The nanobody in this run covered a patch of thioredoxin, a small redox protein, here from Pancrustacea. The patch runs from the loop around an exposed tryptophan and its neighbouring cysteine, across a charged loop and a short helix, to another loop beside them.

Target sequence: MGAVRVINDDGQFHGEMSNAGTKLVVVDFTATWCGPCQRIAPVFEQLSVKYLNAVFLKVDVDKYAETAAGQGVSAMPTFIFYRNRTRLGLCQGADPSGLTHVRGFV

Starting nanobody: QVQLVESGGRLVQTGGSLRLSCAASGDTFSINSMGWFRQAPGKEREFVAAINRRVDISYYADSVAGRFTISRDNAKNTVALQMNSLKPEDTAIYYCAALRIISSDSEYFYWGQGTQVTVSS

Folding the sequences together gives this model.
Amino acid sequence: MGAVRVINDDGQFHGEMSNAGTKLVVVDFTATWCGPCQRIAPVFEQLSVKYLNAVFLKVDVDKYAETAAGQGVSAMPTFIFYRNRTRLGLCQGADPSGLTHVRGFV
Amino acid sequence: QVQLVESGGRLVQTGGSLRLSCAASGDTFSINSMGWFRQAPGKEREFVAAINRRVDISYYADSVAGRFTISRDNAKNTVALQMNSLKPEDTAIYYCAALRIISSDSEYFYWGQGTQVTVSS
Repeated sequence: MGAVRVINDDGQFHGEMSNAGTKLVVVDFTATWCGPCQRIAPVFEQLSVKYLNAVFLKVDVDKYAETAAGQGVSAMPTFIFYRNRTRLGLCQGADPSGLTHVRGFV
Repeated sequence: QVQLVESGGRLVQTGGSLRLSCAASGDTFSINSMGWFRQAPGKEREFVAAINRRVDISYYADSVAGRFTISRDNAKNTVALQMNSLKPEDTAIYYCAALRIISSDSEYFYWGQGTQVTVSS
């Protein structure tokens, strides 16, 4: 069990952004039936326990489609990096090398 | 209940193109997303592509990204899969699928009967 927080409503997403302070927030925009999303999920979980000073969130885009679209998601998986509610960058697809950017942003 | 009927599967040559279609009927207002899976002989069924019915979000398996395009027509309750640059490894039975979100913790999938795509070398 990793430290990834699963978003259960749209308000929780915005609350997590507000509560993070100056911490890096990394959001996994995913879907249950998205094969590539499920394949990379263990890497995201591993990062969540490695970088305890960052917040790791998971948002299901089939459940929270309007929230995902509002953040600019159009493909999956998409990982978006934030600090102070500002988008720092993103990576798309099930490529673990894109997620190594966590080290650079913490 | 929702019924899904696929069409368009056939034999094509490597490098060719093919368009699959899926028509949904029944309680279609409850569907959140539609998509495609495929199953090759001796392999497990695998995700191919999906599209959200409310917003412009679509997503693809890595093996088909850039070659396949999913689209929808909500007025007709259909989705289509445009398959370009076909390879022999794309040979499979293609299944239409629909996802209904019942609650935050429960979901239900509907499946079509499949349409065969064969890509010859």

All structures and binding effects described here were inferred by computation, and none was observed in an experiment. Residues are numbered sequentially along each chain, without an antibody numbering scheme. Each variant was built on the baseline, the best design so far, and compared with it. Replacements were always in the binder.

## Variant 1: positions 33 and 59

In p.Ser33Trp + p.Tyr59His, both original residues packed against target Trp33 and hydrogen-bonded to target Asp62. Tyr59, in CDR2, also hydrogen-bonded to that tryptophan and touched the target's Ala31, Cys34 and Met76.

The predicted effect was strongly negative, with no reliable binding pose. Tryptophan may have crowded the serine's space, while histidine probably lacked the tyrosine's reach.

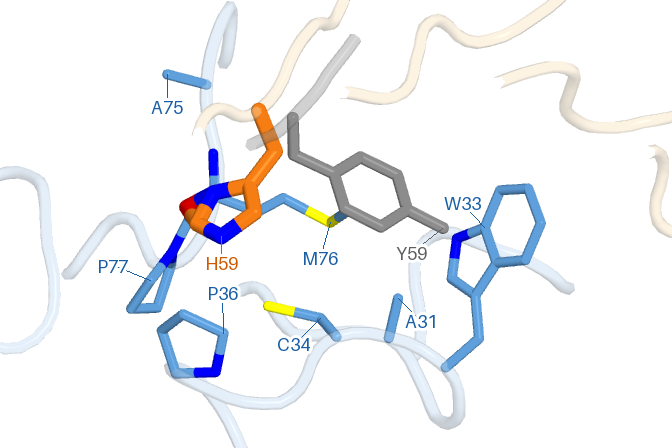
Position 59 in p.Tyr59His near target Trp33, Cys34 and Met76, with the old side chain gray, the new one orange and target residues blue. Only one of the repeated predictions is pictured each time, with dashes for its possible hydrogen bonds; the text counts only contacts that most of the models share.

## Variant 2: positions 57, 59 and 97

Next came p.Ile57Leu + p.Tyr59Phe + p.Ala97Tyr. Ile57 rested on target Val61, Ala68, Val73 and Ser74, while Tyr59 and CDR3's Ala97 both met target Trp33.

The modelled interface deteriorated sharply, leaving the binder's placement uncertain. Phenylalanine lacks tyrosine's hydrogen-bonding hydroxyl, and a large ring at 97 may not have fitted.

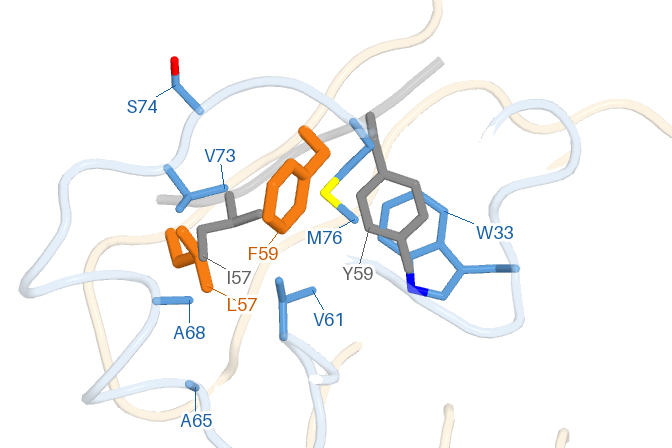
The p.Tyr59Phe and p.Ile57Leu sites, with target Trp33, Val61 and Val73.

## Variant 3: positions 52, 54 and 59

Within CDR2, p.Asn52Gly + p.Arg54Asp + p.Tyr59Pro replaced a light contact with target Val61, Asp62 and Ala65, a salt bridge to target Glu66, and the tyrosine.

No dependable complex emerged, a strongly negative prediction. Aspartate could have repelled Glu66, and proline offers neither an aromatic ring nor a hydroxyl.

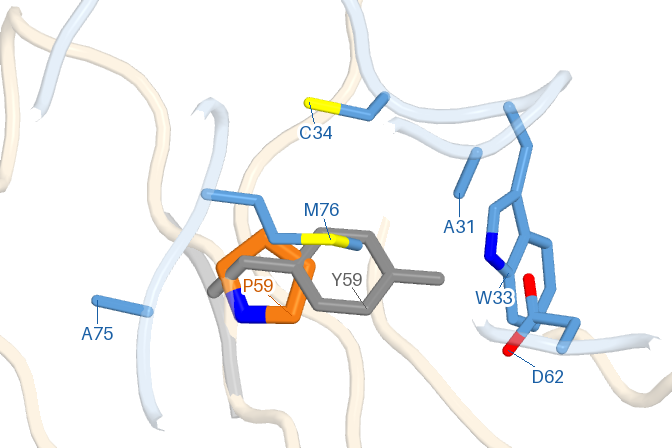
Overlaid on the baseline pose, p.Tyr59Pro near target Trp33 and Asp62.

## Variant 4: positions 56, 58 and 97

Three small residues became aromatic in p.Asp56Tyr + p.Ser58Phe + p.Ala97Tyr. Asp56 grazed target Val73 and Ser74, Ser58 shared a backbone hydrogen bond with that serine, and Ala97 touched target Trp33.

The modelled interface deteriorated severely and had no settled pose. The added bulk may have kept the surfaces apart.

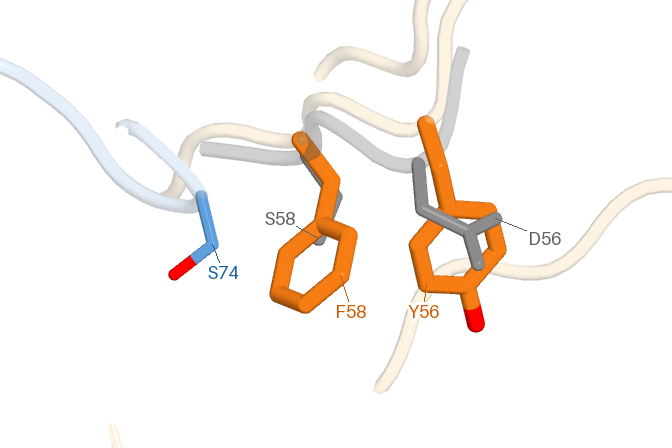
The p.Ser58Phe and p.Asp56Tyr sites on the baseline pose, beside target Ser74.

## Variant 5: positions 52, 58 and 104

Before p.Asn52Lys + p.Ser58Phe + p.Ser104Asp, Asn52 lay lightly against the target's Asp62 loop. The two serines used their backbones to hydrogen-bond to target Ser74 and Lys63, respectively.

Again the predicted effect was strongly negative, without a credible pose. The new charges looked complementary to target Asp62 and Lys63, so crowding by lysine or phenylalanine is a plausible explanation.

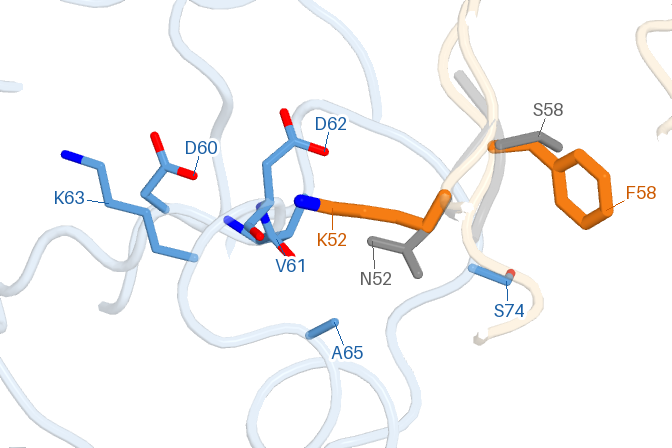
An overlay of p.Asn52Lys and p.Ser58Phe on the baseline pose, near target Asp62 and Ser74.

## Variant 6: positions 57, 103 and 107

In p.Ile57Phe + p.Ser103Asp + p.Glu107Pro, the isoleucine had covered target Val61, Ala68, Val73 and Ser74. In CDR3, Ser103 had no lasting contact and Glu107 touched target Thr32.

The modelled interface improved, and all three replacements entered the baseline. Phe57 kept Val61, Ala68 and Val73 and added the target helix's Ala65 and Ala69. Pro107 still met Thr32, while Asp103 stayed free.

Nearby, binder Asn52 settled against Ala65, and Tyr59 shifted its packing from target Trp33 toward Val61 and Asp62. Binder Val55 left Ala69, and the Arg54 salt bridge disappeared. A broad ring plausibly suited this nonpolar patch, although its contribution was not isolated.

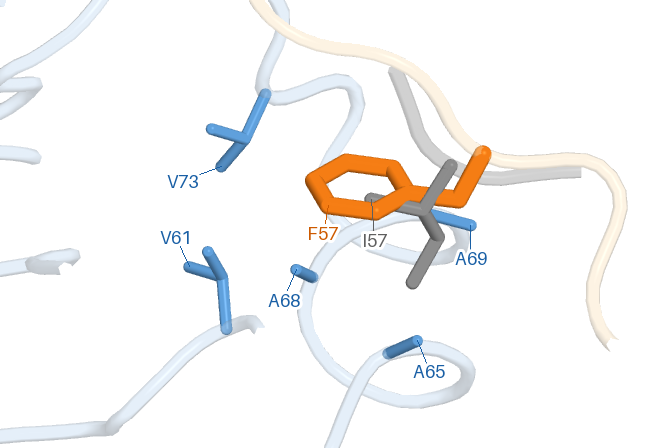
The p.Ile57Phe site in the variant's pose, among target Val61, Ala65, Ala68, Ala69 and Val73.

## Variant 7: positions 56, 59 and 99

The set p.Asp56Ser + p.Tyr59Asp + p.Leu99Ser altered a faint contact with target Ala69 and two residues that engaged target Trp33 and Asp62.

Its predicted effect was strongly negative, and the pose became unreliable. Aspartate at 59 would have brought negative charge toward Asp62, while serine at 99 offered little nonpolar surface.

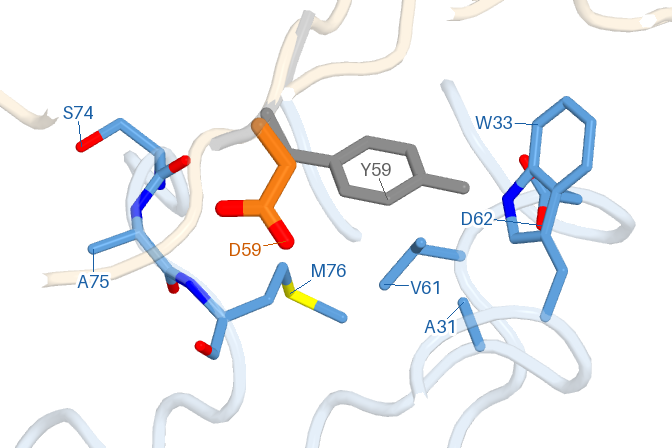
Placed on the baseline pose, p.Tyr59Asp near target Trp33 and Asp62.

## Variant 8: positions 35, 55 and 98

In p.Gly35His + p.Val55Asn + p.Ala98Ile, the glycine and alanine had only brushed target Trp33. Val55 had packed against target Ala65 and Glu66.

The modelled interface deteriorated badly, with no trustworthy arrangement. Larger residues at 35 and 98 may have disturbed the binder's fold around the tryptophan, and asparagine may have suited the helix contact less than valine.

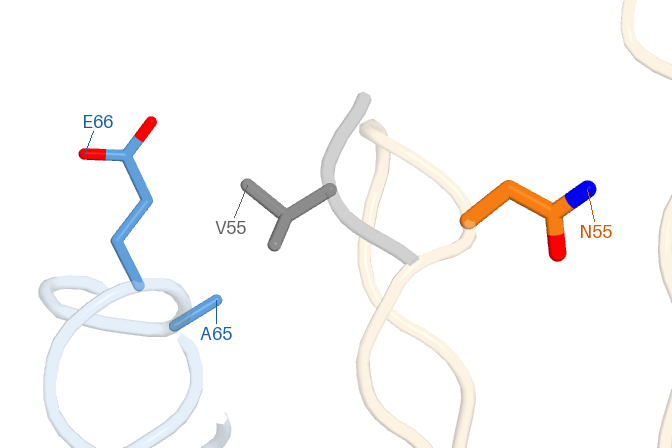
The p.Val55Asn site on the baseline pose, beside target Ala65 and Glu66.

## Variant 9: positions 108 and 109

At the end of CDR3, p.Tyr108Glu + p.Phe109Leu replaced a tyrosine with no regular target contact and a phenylalanine lying against target Trp33.

The predicted effect was positive, and both were carried forward. Leu109 maintained the tryptophan contact, so an aromatic ring appeared unnecessary there. Glu108 found no partner, and binder Pro107 left target Thr32. These contacts did not explain the gain.

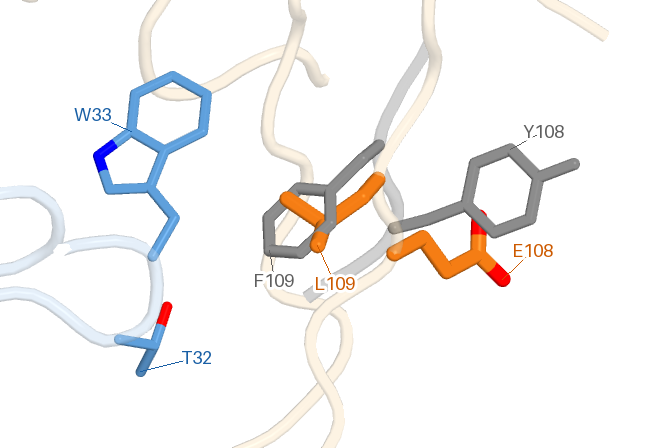
The p.Phe109Leu and p.Tyr108Glu sites, with target Thr32 and Trp33.

## Variant 10: positions 34 and 104

Two marginal contacts were changed by p.Met34Ile + p.Ser104Met: Met34 with target Trp33, and Ser104 with target Lys63.

The predicted effect was roughly neutral, so the baseline stood. Ile34 still skimmed the tryptophan, and Met104 made no steady contact. Binder Asn32 and Pro107 gained packing on target Asp62 and Thr32, apparently without net benefit.

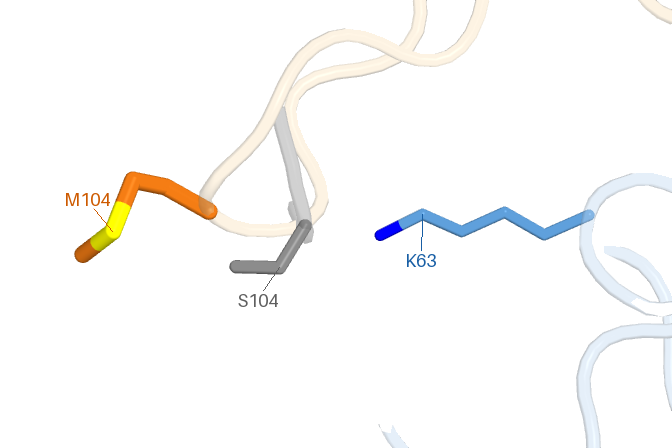
The p.Ser104Met site near target Lys63.

## Variant 11: positions 58 and 106

In p.Ser58Ala + p.Ser106Glu, Ser58 by now only grazed target Val73 and Ser74, and Ser106 had no consistent partner.

The modelled interface was essentially unchanged, and neither replacement was kept. Ala58 made the same light contacts and Glu106 made no lasting ones, suggesting that the hydroxyl at 58 was dispensable.

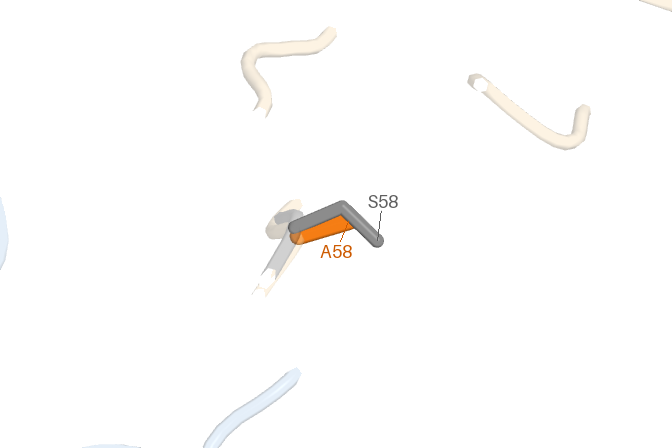
The p.Ser58Ala site, with no target residue close enough to draw.

## Variant 12: positions 33, 50 and 97

All three residues replaced in p.Ser33Glu + p.Ala50Leu + p.Ala97Val packed against target Trp33. The serine also hydrogen-bonded to target Asp62.

The predicted effect was strongly negative. Glu33 lost the hydrogen bond and put its negative charge close to Asp62, which binder Leu99 no longer packed against. Leu50 still touched the tryptophan, but Val97 did not. Repulsion and a distorted pocket probably both contributed.

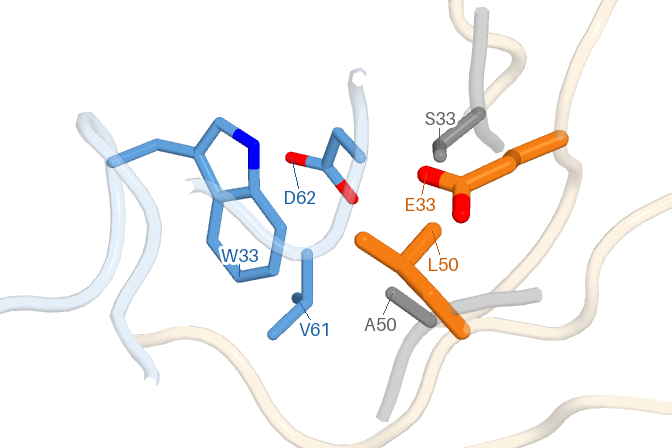
The p.Ser33Glu and p.Ala50Leu sites, with target Trp33, Val61 and Asp62.

## Variant 13: positions 57, 58 and 109

With p.Phe57Leu + p.Ser58Ala + p.Leu109His, the changes fell on the ring spanning the target's helix and valines, its lightly engaged neighbour, and a leucine against target Trp33.

The modelled interface deteriorated. Leu57 retained only target Val61 and Val73, and Ala58 drifted out of contact. His109 packed against and hydrogen-bonded to Trp33, but binder Tyr59 lost its own bond to that residue and Ser33 stopped packing there. New contacts from binder Asn32 and Val55 did not compensate. Reduced helix coverage and a rearranged tryptophan pocket were both plausible causes.

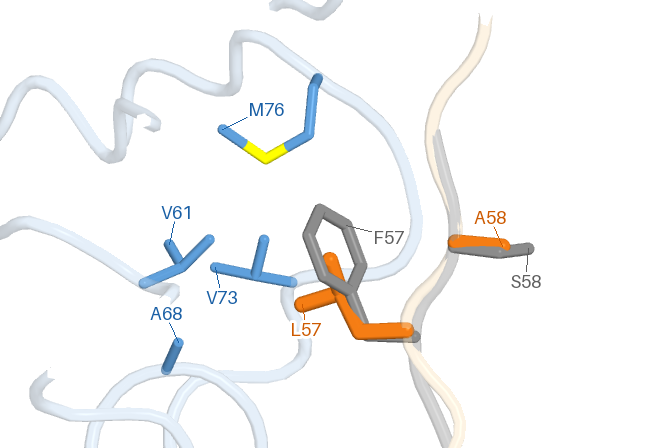
The p.Phe57Leu and p.Ser58Ala sites in the variant's pose, with target Val61, Ala68 and Val73.

## Variant 14: positions 33, 58 and 59

Three hydroxyls were removed by p.Ser33Ala + p.Ser58Gly + p.Tyr59Leu. Ser33 and Tyr59 both hydrogen-bonded to target Asp62, the tyrosine also to target Trp33, while Ser58 sat loosely by target Ser74.

The prediction was strongly negative and gave no convincing pose. Alanine and leucine could not supply those side-chain bonds, a likely reason.

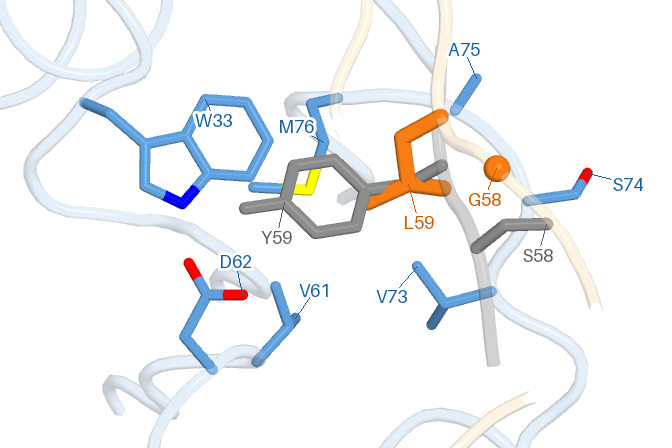
The p.Tyr59Leu and p.Ser58Gly sites, with target Trp33, Asp62 and Ser74.

## Variant 15: positions 33, 59 and 99

Every residue altered in p.Ser33Ala + p.Tyr59Phe + p.Leu99Thr had contacted both Trp33 and Asp62 of the target.

The modelled interface deteriorated drastically, and its geometry was unresolved. Keeping a ring at 59 was not enough in this combination, which hinted that the hydroxyls mattered, although threonine also reduced the nonpolar surface at 99.

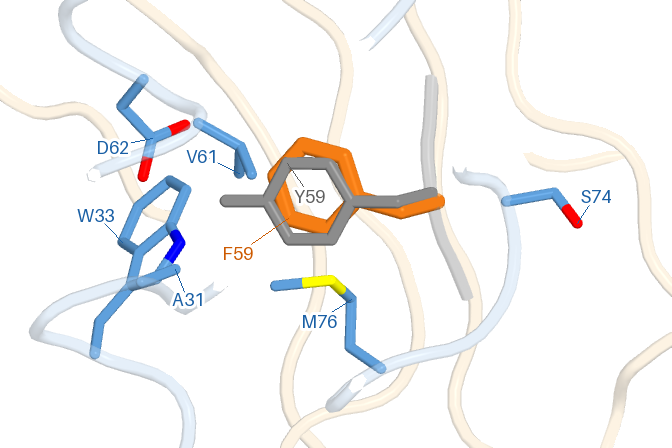
On the baseline pose, p.Tyr59Phe near target Trp33, Asp62 and Met76.

## Variant 16: positions 34, 57 and 59

Before p.Met34Ser + p.Phe57Trp + p.Tyr59Ile, Met34 brushed target Trp33, Phe57 covered the nonpolar helix patch, and Tyr59 linked target Trp33 and Asp62.

The predicted effect was strongly negative, with no well-defined complex. Losing the tyrosine could account for this, so tryptophan at 57 could not be judged separately.

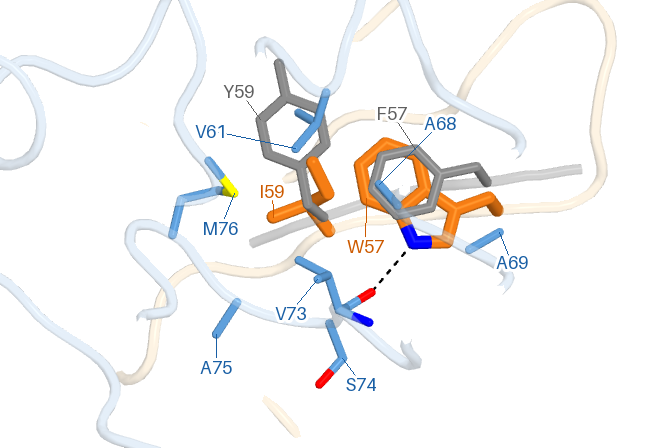
The p.Phe57Trp and p.Tyr59Ile sites, with target Val61, Ala68, Val73 and Met76.

## Variant 17: positions 31, 58 and 102

In p.Ile31Leu + p.Ser58Ala + p.Ile102Thr, neither isoleucine had a stable target contact, and Ser58 just reached target Val73 and Ser74.

The modelled interface improved, making this the baseline. The replaced positions kept much the same contacts, but binder Asp105 gained a salt bridge to target Lys63. Since Ala58 had appeared in a neutral variant, a subtle loop adjustment from position 31 or 102 is a reasonable guess.

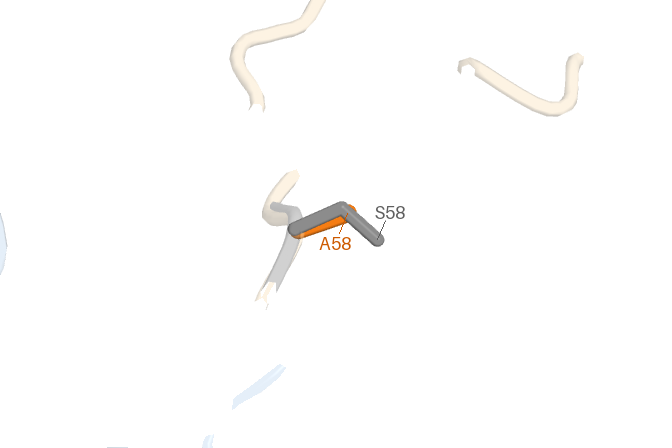
The p.Ser58Ala site, shown without target residues because none lies close enough.

## What this target wants

The best design was variant 17, which combined its own replacements with those of variants 6 and 9. Its predicted interface was confidently placed and far better than the starting one.

Final nanobody: QVQLVESGGRLVQTGGSLRLSCAASGDTFSLNSMGWFRQAPGKEREFVAAINRRVDFAYYADSVAGRFTISRDNAKNTVALQMNSLKPEDTAIYYCAALRITDSDSPELYWGQGTQVTVSS

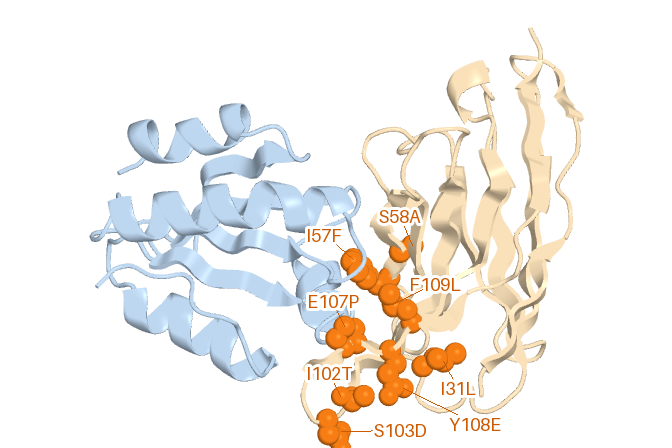
The final complex, with the target pale blue, the binder pale orange and side chains that differ from the start as orange spheres.

The predictions favor a snug pocket for target Trp33, with small binder residues at Ser33, Ala50 and Ala97 and larger nonpolar ones at Phe37, Leu99 and Leu109. They also favor hydroxyls on binder Ser33 and Tyr59 to hydrogen-bond with target Asp62. Every variant that replaced Tyr59 lost its reliable pose, although each carried other changes too.

Along the target's helix, the models favor a broad nonpolar side chain such as Phe57, supported by Val55 and Asn52. In the final model, binder Tyr60 added backbone hydrogen bonds to target Ser74 and Met76, and Asp105 paired with target Lys63.

The predictions argue against negative charge beside target Asp62, extra bulk in the tryptophan pocket or at binder position 58, and any replacement that gives up the hydrogen bonds of Tyr59.